Side-chain variants of a minibinder against xanthine phosphoribosyltransferase

The target is a bacterial xanthine phosphoribosyltransferase with the sequence: MKLLKDKILSAGNLIGKDVIKVDNFLNHQIDIELFNEMGKEFQKRFKNKEINKILTVEASGIGIACIVAQYFNNCPVVFAKKHEAVNMDMDTYESEVYSFTKKKSYKVRVSKKFINEGDKILIIDDFLANGQAVLGLANIVKQGSGEIAGVGIAIEKSFQEGRKKIEDIGIQVESLARIKGFENNTIIFHE

The starting design, an 88-residue minibinder, has the sequence: MSAFDYLEEKLGMTKDEIEELYELAQEEGSAEFYEMFSRVVEKLSEEELEEAIDFFYGAAEDTDDHEDAEFLYGLIEVSEEELERKQQ

All structures and effects on binding described here are computed predictions rather than measurements.

The D64T variant, set against the starting design as the first template, is predicted to be a far weaker binder. In a binder loop, D64 lies against target L128 and A129 and hydrogen-bonds to the backbone of A129 and G131. With threonine, no reliable complex is modelled. A carboxylate suits a run of backbone amides, and a short, neutral, branched side chain probably cannot replace it.

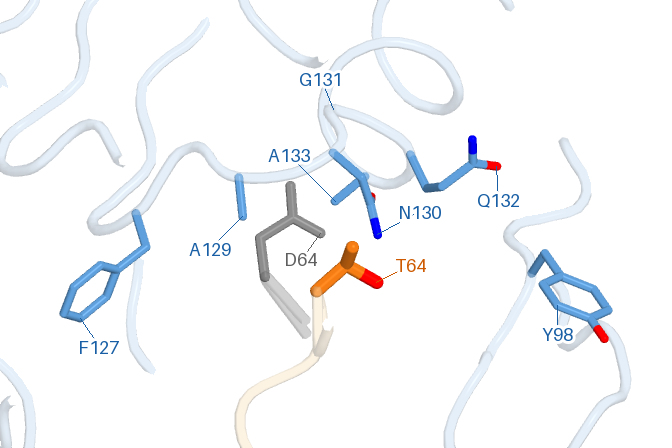
Binder edit D64T, with the old side chain in gray, the new one in orange and target residues, including A129, N130 and G131, in blue. In every panel, a dashed line is a polar contact in that particular model; a bond that most other predictions lack is treated as absent in the text.

Y57W is predicted to give a worse binder than the template. Binder Y57, on helix 4, rests on target I15, G16 and V19 and hydrogen-bonds to the backbone of I15 and G16. The tryptophan variant cannot be placed with confidence, perhaps because the larger ring crowds this turn of the target.

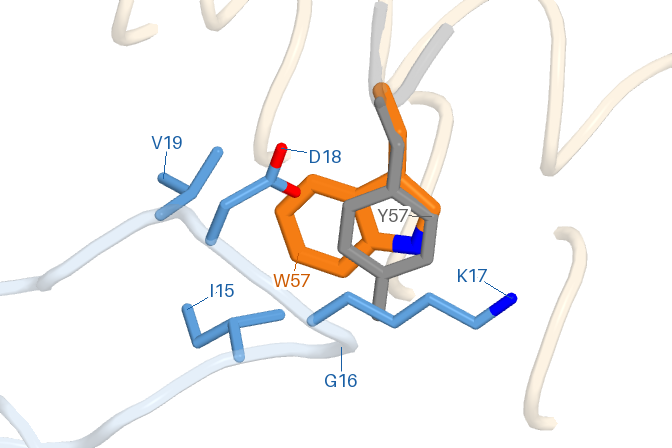
Binder edit Y57W beside target residues I15 to V19.

Once D62H is introduced, the design becomes a far tighter binder in the prediction. Binder D62 hydrogen-bonds to target Q160 and, through its backbone, to N130. Histidine packs against target F100, N130, Q160 and E161, adds a bond between its own backbone and that of N130, and hydrogen-bonds to E161 in place of Q160. The ring plausibly fills the site better while removing a negative charge near E161. D62H enters the template.

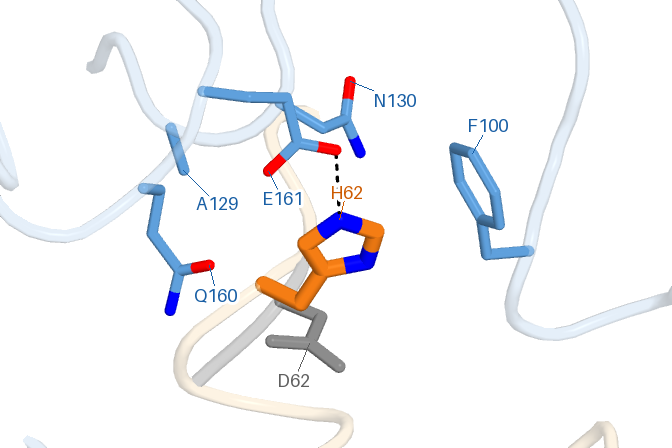
Binder edit D62H among target F100, N130, Q160 and E161.

Predicted affinity following L72I, with the template as reference, decreases sharply. Both isomers touch target T101 from helix 5, so the local contact does not explain the loss. Elsewhere, although some contacts form, binder H62 loses its packing on target N130 and Q160 and its backbone-to-backbone bond with N130, which suggests that the branching of isoleucine shifts how the binder sits.

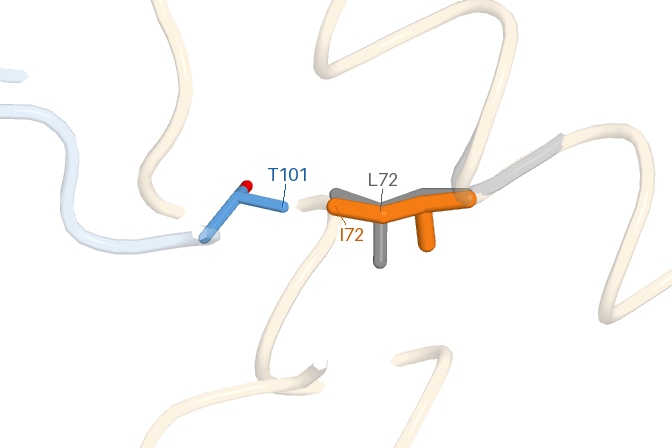
Binder edit L72I next to target T101.

Computed affinity after F4E and D68Q together stands far below that of the template. Binder F4, on helix 1, lies against target T101 and K102 and pairs its backbone with that of T101, while binder D68, on helix 5, hydrogen-bonds to target S99 and T101. The variant has no dependable pose. Both edits alter contacts with the same target loop, and their effects cannot be separated.

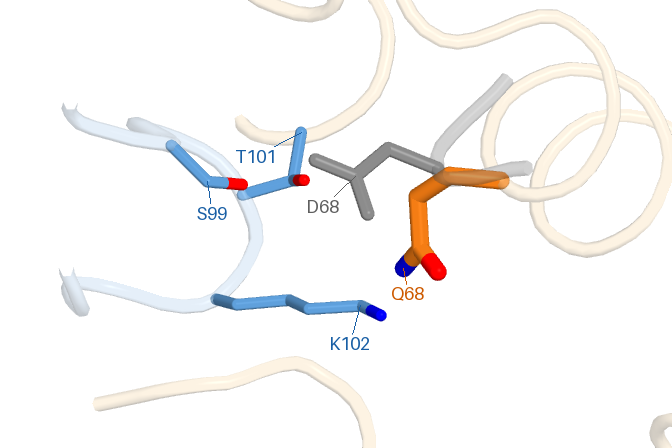
Binder edit D68Q with target S99, T101 and K102.

The variant carrying D54W and D68T, set against the template, is expected to bind much more weakly. No convincing complex emerges. Tryptophan removes the charge that binder D54 uses in a salt bridge with target K17, and threonine may be too short to reproduce the bonds from binder D68 to target S99 and T101. Either edit could be responsible.

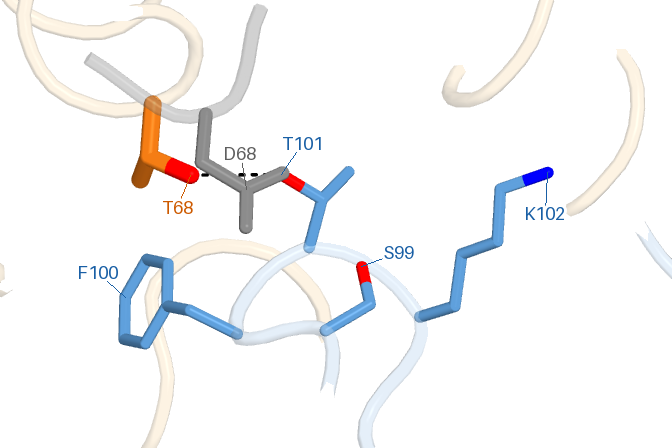
Binder edit D68T beside target residues S99 to K102.

D68L alone is predicted to make a far worse binder, again without a trustworthy pose. Leucine resembles aspartate in shape, but its side chain cannot hydrogen-bond to the hydroxyls of target S99 and T101. This variant isolates position 68 and, with the glutamine and threonine variants, is consistent with a need for a short carboxylate.

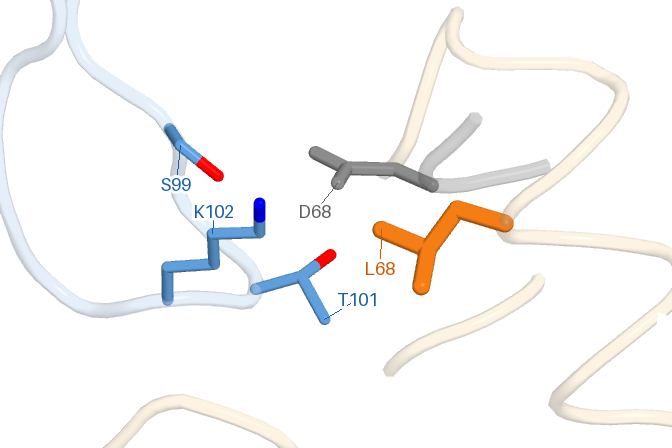
Binder edit D68L with target S99, T101 and K102.

With D64L introduced, the modelled binding becomes far weaker. In the current template, binder D64 hydrogen-bonds to the backbone of target A129, N130 and G131. The leucine variant finds no well-defined position on the target. As with threonine, the likely cause is loss of the carboxylate, here leaving the backbone amides facing a hydrocarbon.

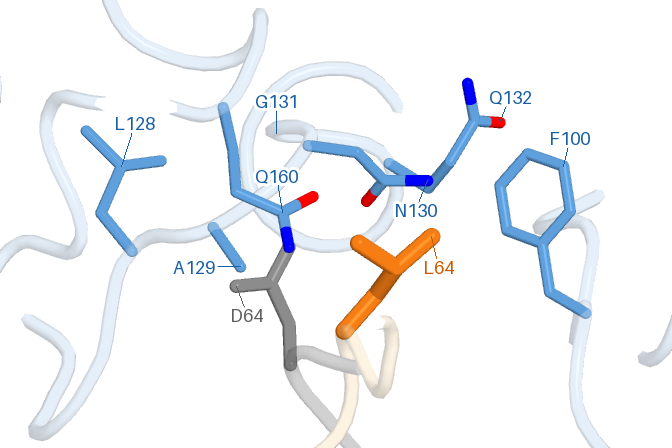
Binder edit D64L among target F100, L128 to Q132, and Q160.

Following Y22Q, predicted affinity falls steeply relative to the template. The ring of binder Y22, on helix 2, lies against target K102, whereas glutamine only grazes it. A new salt bridge from binder D68 to that lysine does not compensate. An aromatic face probably supports the long lysine side chain better than a flexible amide does.

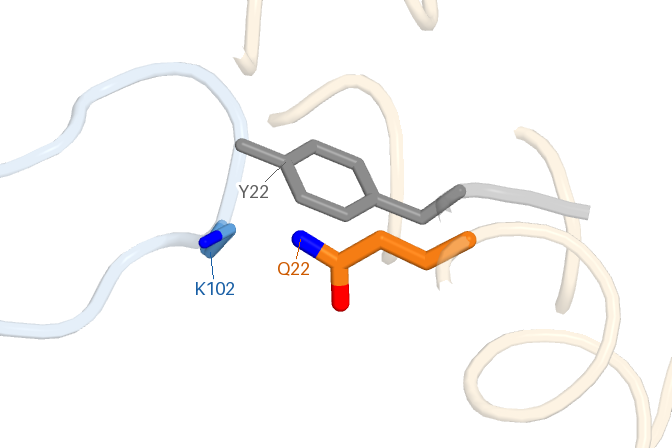
Binder edit Y22Q next to target K102.

Affinity after Y22F and A69M is computed to stand above that of the template. Binder F22 keeps the contact with target K102, suggesting that the ring matters more than the hydroxyl. Binder A69 has no stable contact with the target, but methionine reaches target F127, a natural partner for its flexible, nonpolar chain, and binder D64 now touches F127 too. This added packing may explain the gain, although neither edit is tested alone. Both are carried forward.

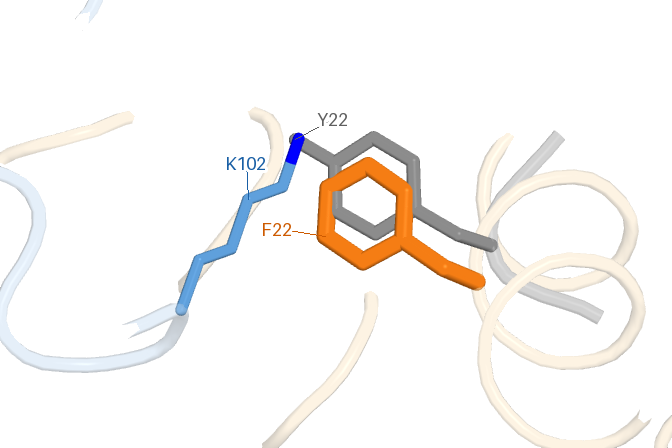
Binder edit Y22F next to target K102.

Against the updated template, the H62F variant is a far weaker predicted binder. Phenylalanine still meets target F100 and N130, but loses the packing on Q160 and E161, the hydrogen bond to E161 and the backbone-to-backbone bond with N130. A ring alone thus seems insufficient, and the polar nitrogens of histidine probably matter.

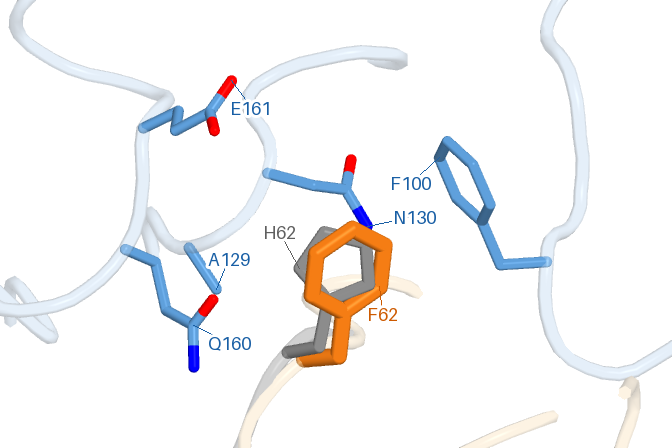
Binder edit H62F among target F100, N130, Q160 and E161.

The prediction for I76Y is a worse binder. Binder I76, on helix 5, only brushes target I15 and V19, while tyrosine presses against both and against G16. Nearby, target K157 loses its bond to the backbone of binder A60 and engages binder E61 and Y73, and Y73 leaves target K21. These contacts do not clearly explain the decline, but they show that fuller packing need not improve a design.

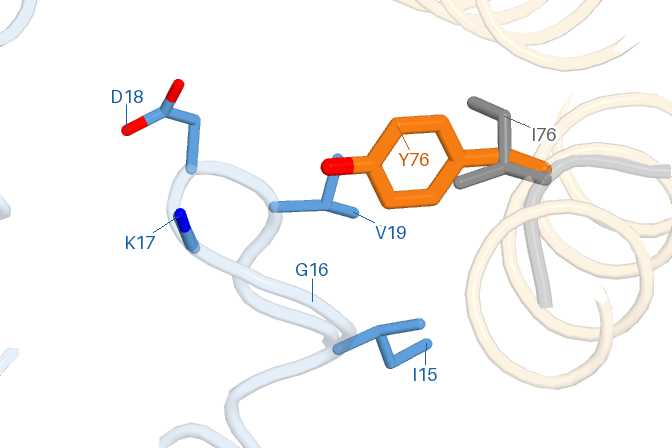
Binder edit I76Y beside target residues I15 to V19.

Once D64M and E80A are introduced, the binder is expected to become far weaker, and its placement is uncertain. Binder E80 makes only glancing contact with target G16, whereas binder D64 is bonded to the target backbone from A129 to G131. The threonine and leucine variants make D64M the likelier cause, though E80A may contribute.

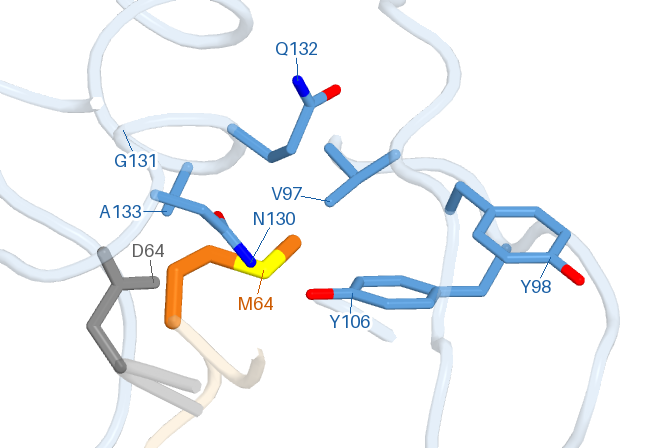
Binder edit D64M with target Y98, Y106 and N130 to A133.

Modelled affinity following D65N and E77D decreases relative to the template. In the binder loop, N65 keeps the hydrogen bond to target Y106 but, being neutral, gives up the salt bridge with target K82. The shorter binder D77 scarcely reaches target I15, on which E77 rests. Either loss, or both, could account for the result.

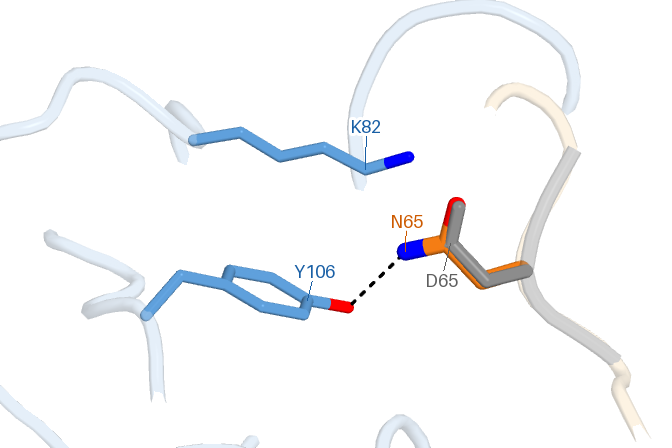
Binder edit D65N with target K82 and Y106.

Predicted affinity after Y57S stands above that of the template. Binder Y57 at this stage covers target G16, D18 and V19 and hydrogen-bonds to the backbone of K17. Serine keeps that bond and sits against K17, while binder I53 now meets target G16, and binder A60 and E61 meet target V19. Some contacts elsewhere lapse, including that of binder F71 with target T101. Taken with Y57W, this suggests that a small side chain lets helix 4 settle closer to the target. Y57S joins the template.

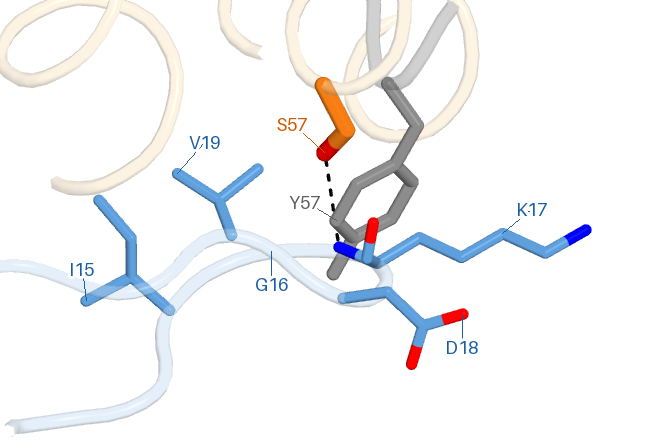
Binder edit Y57S beside target residues I15 to V19.

The H62I variant, compared with this template, is computed to be a much weaker binder. Isoleucine retains the backbone bonds to target N130 and the contact with F100, but no longer packs against N130, Q160 or E161 and cannot hydrogen-bond to E161. Binder A3 and F4 also lose contacts with target T101. As with phenylalanine, a nonpolar side chain appears ill suited to this largely polar site.

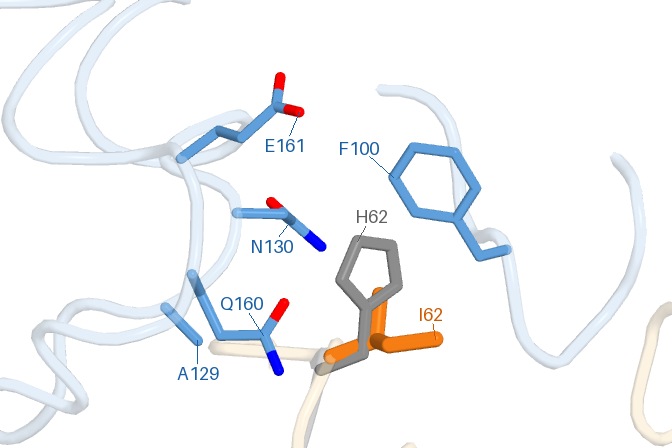
Binder edit H62I among target F100, N130, Q160 and E161.

E61V is probably a neutral change, according to the prediction, and is not carried forward. Valine preserves the packing of binder E61 on target V19 and F159, but the salt bridge with target K157 and the backbone bond to Q160 disappear. The nonpolar contact may therefore be what chiefly counts here.

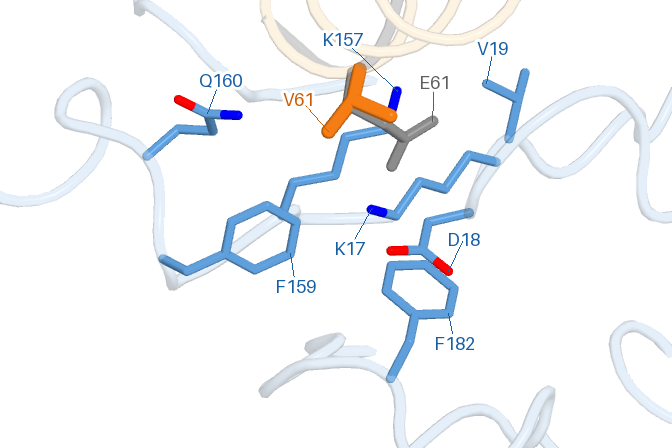
Binder edit E61V with target V19, K157, F159 and Q160.

With I76E in place, the design becomes a far weaker binder in the prediction. Glutamate touches target I15, as isoleucine does in the template, but placing a charge against that nonpolar side chain is probably costly. The binder's N-terminal contacts also shift: A3 loses its backbone bond with target T101, and F4 moves from target T101 and K102 to K103.

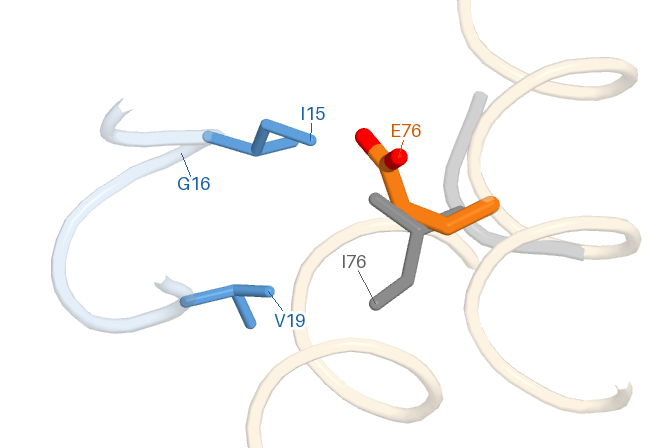
Binder edit I76E with target I15, G16 and V19.

The best design overall carries Y22F, Y57S, D62H and A69M. Its interface is modelled with confidence, and it is predicted to bind far better than the starting design. Its sequence is: MSAFDYLEEKLGMTKDEIEELFELAQEEGSAEFYEMFSRVVEKLSEEELEEAIDFFSGAAEHTDDHEDMEFLYGLIEVSEEELERKQQ

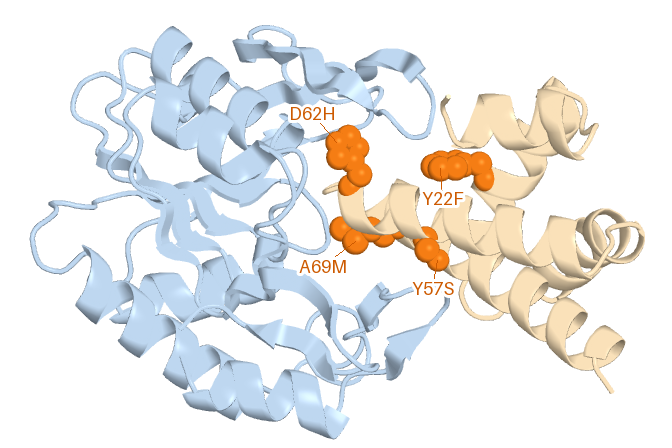
The whole final complex, with the target in pale blue, the binder in pale orange and the side chains that differ from the start as orange spheres.

The predictions favor a binder that holds the target loops at L128 to G131 and around T101 with closely matched polar groups. At the first, they favor aspartate at binder position 64, facing the backbone amides, and histidine at 62, bridging target N130 and E161. At the second, they favor aspartate at 68 for target S99 and T101, leucine rather than isoleucine at 72, and an aromatic ring at 22 against target K102. Binder F4, M69 and the salt-bridging D65 also appear useful, although the evidence for each comes only from paired edits.

Along target I15 to V19, the predictions favor a small polar residue at binder position 57 and a moderately sized aliphatic one at 76, while position 61 accepts glutamate or valine. They disfavor bulky rings at 57 and 76, a negative charge against target I15, nonpolar replacements for binder H62, and loss of the carboxylate at binder position 64 or 68.